The target was a winged helix-turn-helix transcriptional regulator from an unclassified Stappia.

Target sequence, possibly a single domain: MEILKGAWTPNVIWCLAAGPRRFSELRLDIPAVSAKVLTARLRDLERKGVVARTVRPTSPPSVEYCLTDLGAELLPAIRAIVDVSHKLKTRNTPADLSGDTEVEVGE

Starting nanobody, numbered sequentially along the chain: QVQLVESGGALVQPGGSLRLSCAASGFTVSDYNMRWYRQAPGKEREWVAGMTGRLGFISYEDSVKGRFTISRDDARNTVYLQMNSLKPEDTAVYYCNVFESPSYWGQGTQVTVSS

Here is the predicted structure of the unmutated complex.
Amino acid sequence: MEILKGAWTPNVIWCLAAGPRRFSELRLDIPAVSAKVLTARLRDLERKGVVARTVRPTSPPSVEYCLTDLGAELLPAIRAIVDVSHKLKTRNTPADLSGDTEVEVGE
Amino acid sequence: QVQLVESGGALVQPGGSLRLSCAASGFTVSDYNMRWYRQAPGKEREWVAGMTGRLGFISYEDSVKGRFTISRDDARNTVYLQMNSLKPEDTAVYYCNVFESPSYWGQGTQVTVSS
Repeated sequence: MEILKGAWTPNVIWCLAAGPRRFSELRLDIPAVSAKVLTARLRDLERKGVVARTVRPTSPPSVEYCLTDLGAELLPAIRAIVDVSHKLKTRNTPADLSGDTEVEVGE
Repeated sequence: QVQLVESGGALVQPGGSLRLSCAASGFTVSDYNMRWYRQAPGKEREWVAGMTGRLGFISYEDSVKGRFTISRDDARNTVYLQMNSLKPEDTAVYYCNVFESPSYWGQGTQVTVSS
């Protein structure tokens, strides 16, 4: 799955589903991501036409990232990943499931 | 069949509050990315607030931060926009949106803030 390749790519796409985000806001949404990695992911997603970068005429000027129409087409796939992640988290509750601490990570 | 129905728009005085509702059918709101937009007369439709399904990221346009709150009621399959400290600049038709490809829109609800 080449378009979703790279650490944190699904997380970036999902954050932008709520609306436009500045770089600093994405850092807060994904606190484990380094600035270097986030920069690389946004650059790659922009190049692939998944994300658009817009400079707003504020004072000082601000840069926002948003999903393109093509980027929005990825949301069903990202949602499927999110849904499975939630089910695996619920199954790891000690009272409900036994032996489900190891989970196959799909790609 | 996806359907979104907005309600709660009204005429209010500056400084007042309103809660808009977006009742959804044909899908589960907690699974999808829900947004509010607004369109003032003679202006382009603009994004106001959004929330993702599942993981719960929420964001707001700068001009409404601290005054507006997006939320949802999963039992009623409904998304809300609580609007406090309303200003004349908030006068617009407010639209609920499922952000997908293709997107789905409600027909809108009119909010008028008049001094």

All structures and binding effects here were predicted, and none were measured.

## Trial 1: R35M+E100Y

R35M+E100Y was predicted to be strongly deleterious, leaving no reliable binding pose. R35 in CDR1 had hydrogen-bonded to the backbone of target L16 and A17, while E100 in CDR3 had formed a salt bridge with target R79. Methionine cannot donate those bonds and tyrosine lacks the charge, so either loss could have mattered.

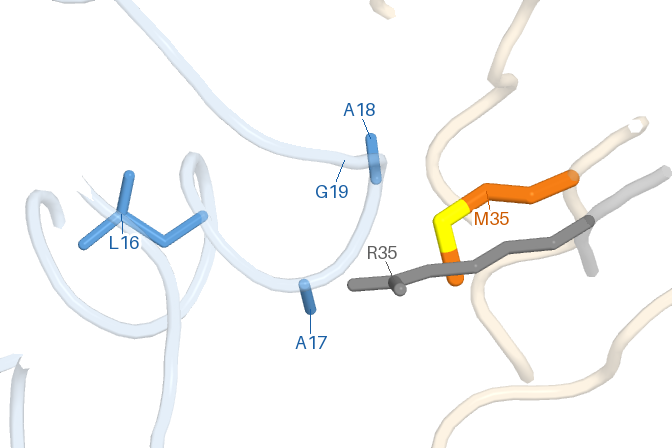
R35M near target L16, A17, A18 and G19, with the old side chain gray, the new one orange and the target blue. Dashes in these pictures mark polar contacts in a single prediction; the text follows the consensus of the predictions, so the two can differ.

## Trial 2: L55F+F99L

The prediction for L55F+F99L was deleterious. In CDR2, position 55 traded target W14 and V82 for H86. In CDR3, leucine at 99 kept target A17, A72 and L75 but lost L67, suggesting that this hydrophobic patch suited the longer reach of phenylalanine.

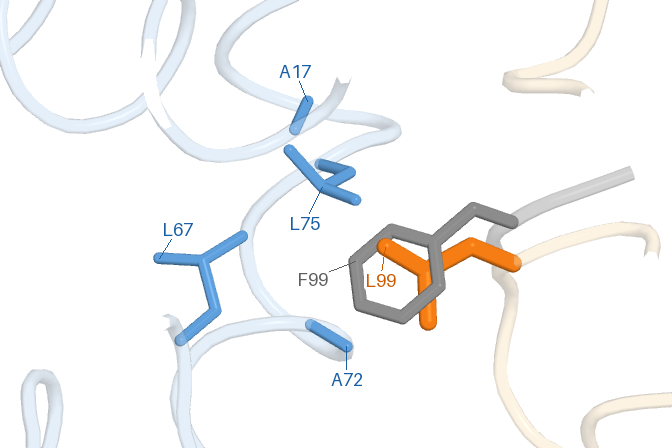
F99L with target A17, L67, A72 and L75.

## Trial 3: Y32G+G50S

Y32G+G50S was predicted to be highly deleterious, and the complex could not be modelled with confidence. Glycine removed the CDR1 ring that had rested against target R79. Serine added a side chain in CDR2 where G50 had only grazed target A18, possibly crowding it.

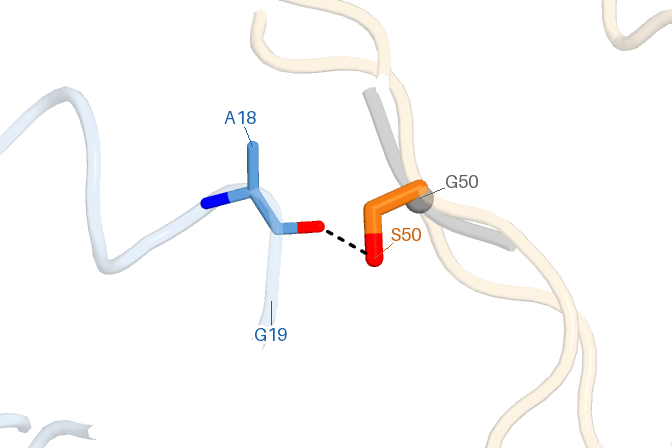
G50S beside target A18 and G19.

## Trial 4: G50R+S59R

A strongly deleterious effect was predicted for G50R+S59R, with no dependable pose. In CDR2, G50 had lain by target A18 and S59 had hydrogen-bonded to target R21. Two long, positive side chains may have both crowded this surface and repelled R21.

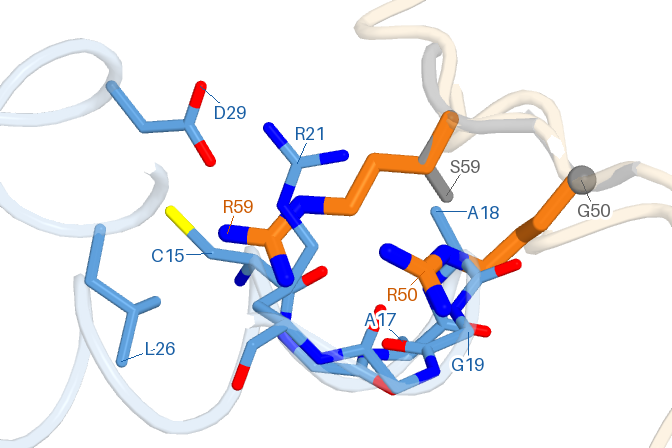
S59R+G50R laid onto the reference pose, near target A18, G19, P20 and R21.

## Trial 5: S59T

S59T was predicted to be neutral. Threonine retained the hydrogen bond and packing with target R21 and added contact with A18, while binder L55 picked up target H86. The extra methyl group was apparently tolerated without benefit, and the starting design remained the reference.

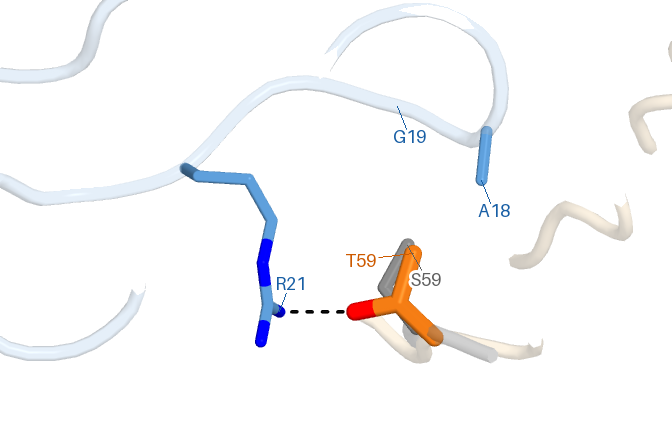
S59T with target A18, G19 and R21.

## Trial 6: S101I

S101I was predicted to be deleterious. This CDR3 serine had sat against target A72 and E73, whereas isoleucine made no consistent contact. Binder E100 gained target L75, but binder Y32 lost target R79, suggesting that the bulkier residue shifted how the loops sat.

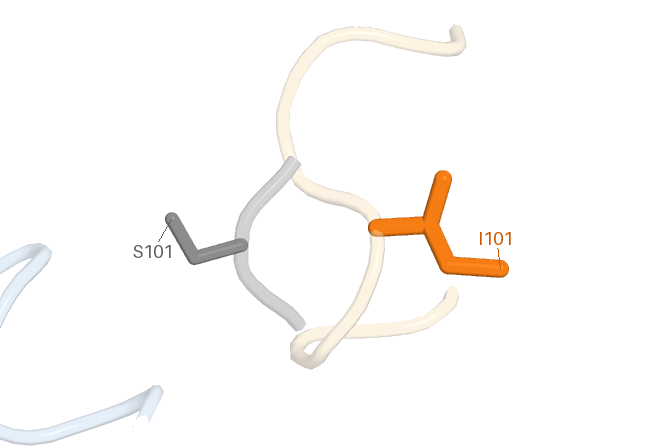
S101I, with the old binder laid onto the new pose and no target residue close enough to draw.

## Trial 7: F57I+E100D

F57I+E100D was predicted to be beneficial and became the reference. Isoleucine in CDR2 kept the ring's contacts with target C15 and D29. The shorter aspartate preserved the salt bridge to target R79 and added packing against P76, perhaps a snugger fit. The gain, assignable to neither swap alone, came despite lost hydrogen bonds from the binder D31 backbone to target R79 and from binder T52 to target W14.

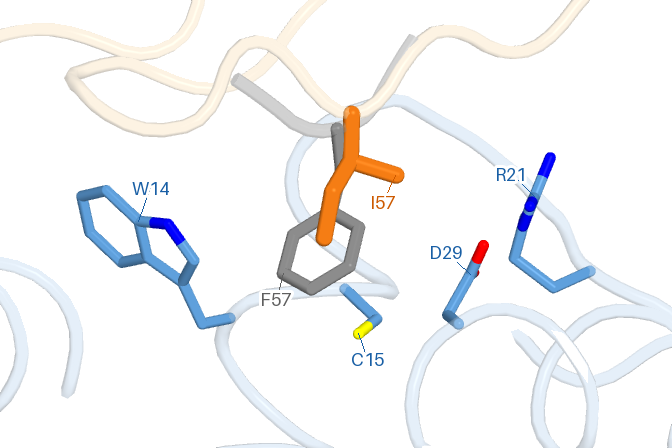
F57I with target W14, C15, R21 and D29.

## Trial 8: D31F+D100K

For D31F+D100K, the predicted effect was strongly deleterious. Lysine gave up the salt bridge to target R79 and the P76 contact, merely brushing A72. In CDR1, F31 gained a backbone hydrogen bond to target R79, while binder S59 lost its bond to target R21. Reversing the charge near R79 was a plausible cause.

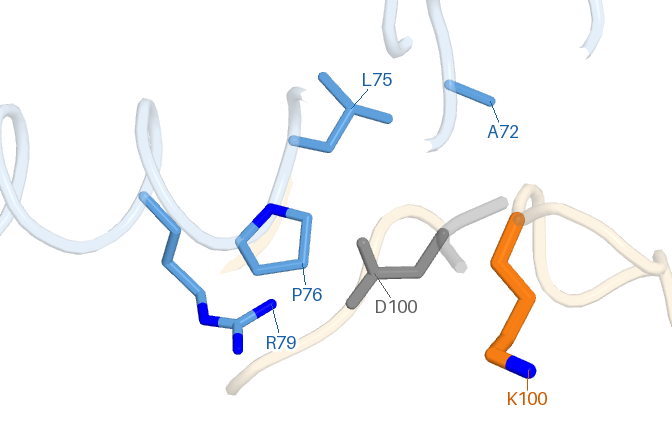
D100K with target A72, L75, P76 and R79.

## Trial 9: N33Q+G50R

N33Q+G50R was predicted to be severely deleterious and yielded no trustworthy pose. N33 in CDR1 had nestled against target W14 and A17, and glutamine lengthened it. Every pair that enlarged G50 had now fared similarly, hinting at little room beside target A18, though that swap was never isolated.

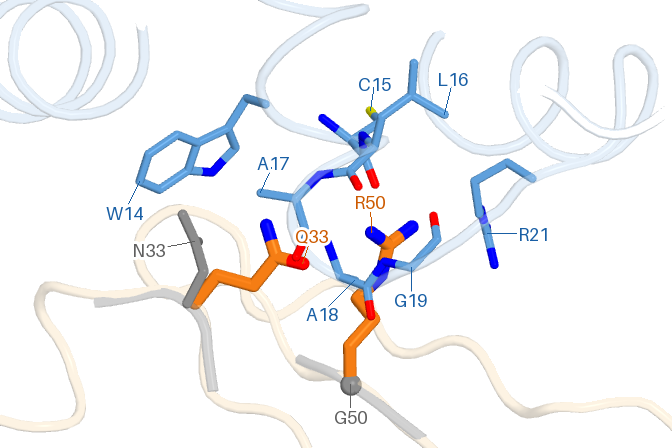
N33Q+G50R laid onto the reference pose, near target W14, A17, A18 and R21.

## Trial 10: R54F

On its own, R54F was predicted to be beneficial, and it joined the reference. The CDR2 arginine had contacted target V82 and H86 and formed a salt bridge with D83. Phenylalanine kept V82, settled against W14 and made a backbone hydrogen bond to that tryptophan. Covering this hydrophobic surface seemed worth more than the ion pair.

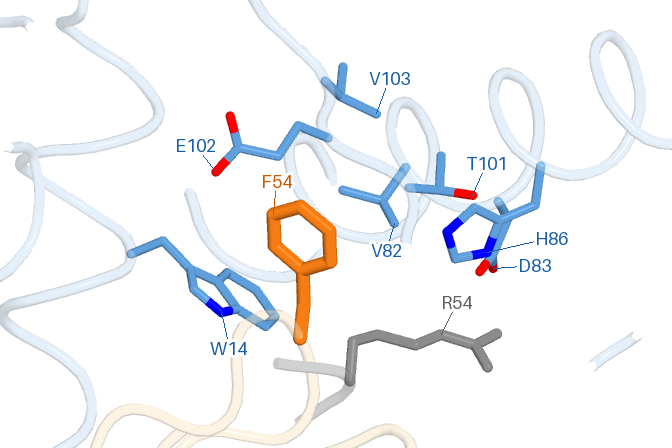
R54F with target W14, V82, D83 and H86.

## Trial 11: N33I+S59D

N33I+S59D was predicted to be strongly deleterious, with no credible pose. Aspartate might have been expected to pair with target R21, which S59 had hydrogen-bonded. However, it could have been poorly placed, or branched isoleucine could have fitted badly where N33 had met target W14 and A17.

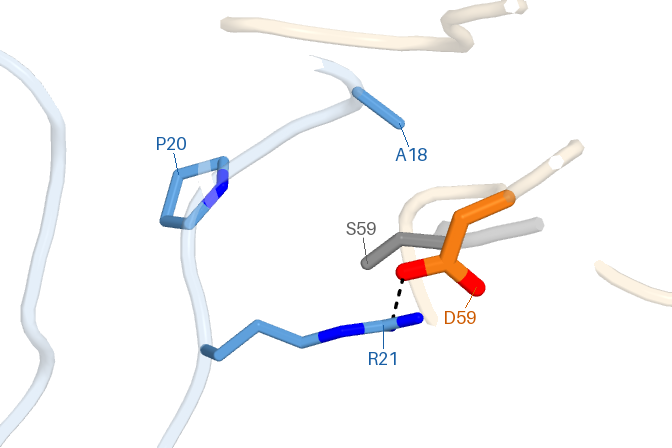
S59D near target A18, P20 and R21.

## Trial 12: D31Y+D100V

The prediction for D31Y+D100V was highly deleterious. Tyrosine, like D31, stayed at the fringe of the interface, while valine lost target P76 and R79 and found no stable partner. Binder F54 gained target D83, and binder D62 approached the like-charged target E25. The result again pointed to a need for an acid at 100.

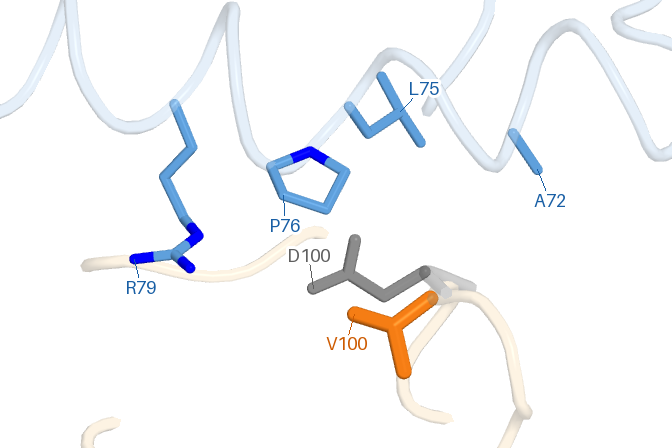
D100V with target A72, L75, P76 and R79.

## Trial 13: T52V+L55R

T52V+L55R, both in CDR2, was predicted to be strongly deleterious. Valine preserved threonine's contacts with target W14, A17 and A18, but arginine lost leucine's hold on W14 and made no lasting contact. Replacing hydrophobic cover with a charge was the likelier problem, although losing the threonine hydroxyl may have contributed.

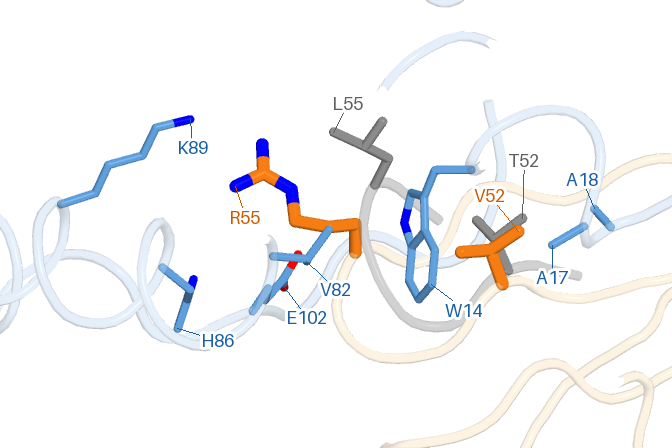
T52V+L55R with target W14, A17, A18, V82 and H86.

## Trial 14: D31S+S59A

A beneficial effect was predicted for D31S+S59A, which became the reference. S31 only skimmed target W14 and R79, as aspartate had. Alanine still lay against target R21 without the hydrogen bond, so that bond appeared dispensable. The contacts did not explain the gain.

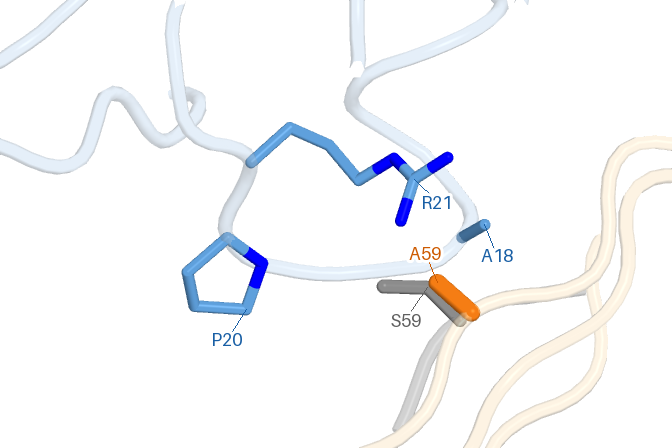
S59A with target A18, P20 and R21.

## Trial 15: R35S+D100N

R35S+D100N was predicted to be severely deleterious, leaving the pose unresolved. Serine was probably too short to replace arginine's bonds to the backbone of target L16 and A17. Asparagine kept aspartate's shape but lacked its charge for target R79. As in trial 1, both anchors changed together and could not be weighed separately.

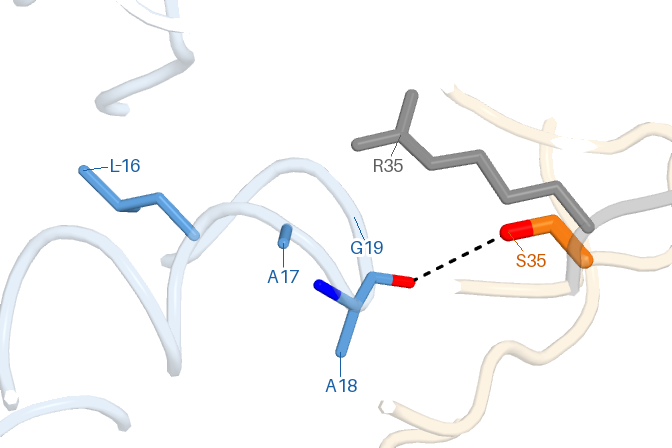
R35S near target L16, A17, A18 and G19.

## Trial 16: F54Y+I58T

F54Y+I58T was predicted to be neutral, and the reference stayed unchanged. Tyrosine kept target V82, exchanged W14 and R79 for D83 and H86, and hydrogen-bonded to D83. Position 58 in CDR2 remained marginal to target R21. Binder G53 gained a backbone bond to target W14 and binder A59 gained target A18, but binder I57 lost target C15 and binder D62 neared the like-charged target E64. These changes seemed to cancel.

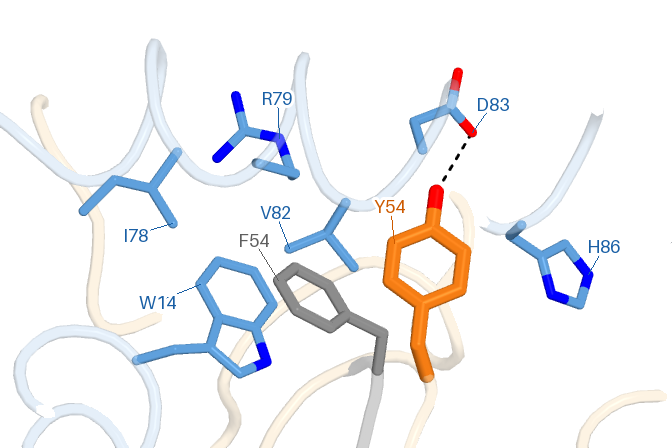
F54Y with target W14, R79, V82, D83 and H86.

## What the predictions favored

The best design came from trial 14 and carried D31S+R54F+F57I+S59A+E100D. It had a confidently modelled interface and was predicted to be far better than the start.

Final sequence: QVQLVESGGALVQPGGSLRLSCAASGFTVSSYNMRWYRQAPGKEREWVAGMTGFLGIIAYEDSVKGRFTISRDDARNTVYLQMNSLKPEDTAVYYCNVFDSPSYWGQGTQVTVSS

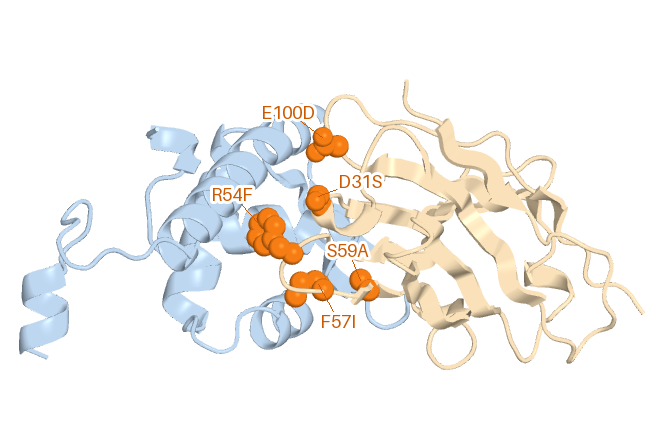
The final complex, with the target pale blue, the binder pale orange and side chains that differ from the start as orange spheres.

The predictions favored keeping two polar anchors on the binder: R35 against the backbone of target L16 and A17, and an acid at 100 against target R79, which binder Y32 also contacted. They favored hydrophobic residues alongside these, with an aromatic ring at 54 near target V82 and W14, leucine at 55, isoleucine at 57 against target C15, and phenylalanine at 99 reaching target L67 and L75.

Compact residues suited the rest: N33 and T52 by target W14, glycine at 50, a small neutral residue at 59 and serine at 101. The unvaried framework also made contacts, with W47 against target A18 to P20, and E61, D62 and K65 pairing with target R56, R22 and E25, respectively.

The predictions argued against removing either anchor, enlarging 33, 50 or 101, and placing a charge at 55 or 59. Apart from the result at 101, these cautions rested on paired swaps, so the individual contributions remained uncertain.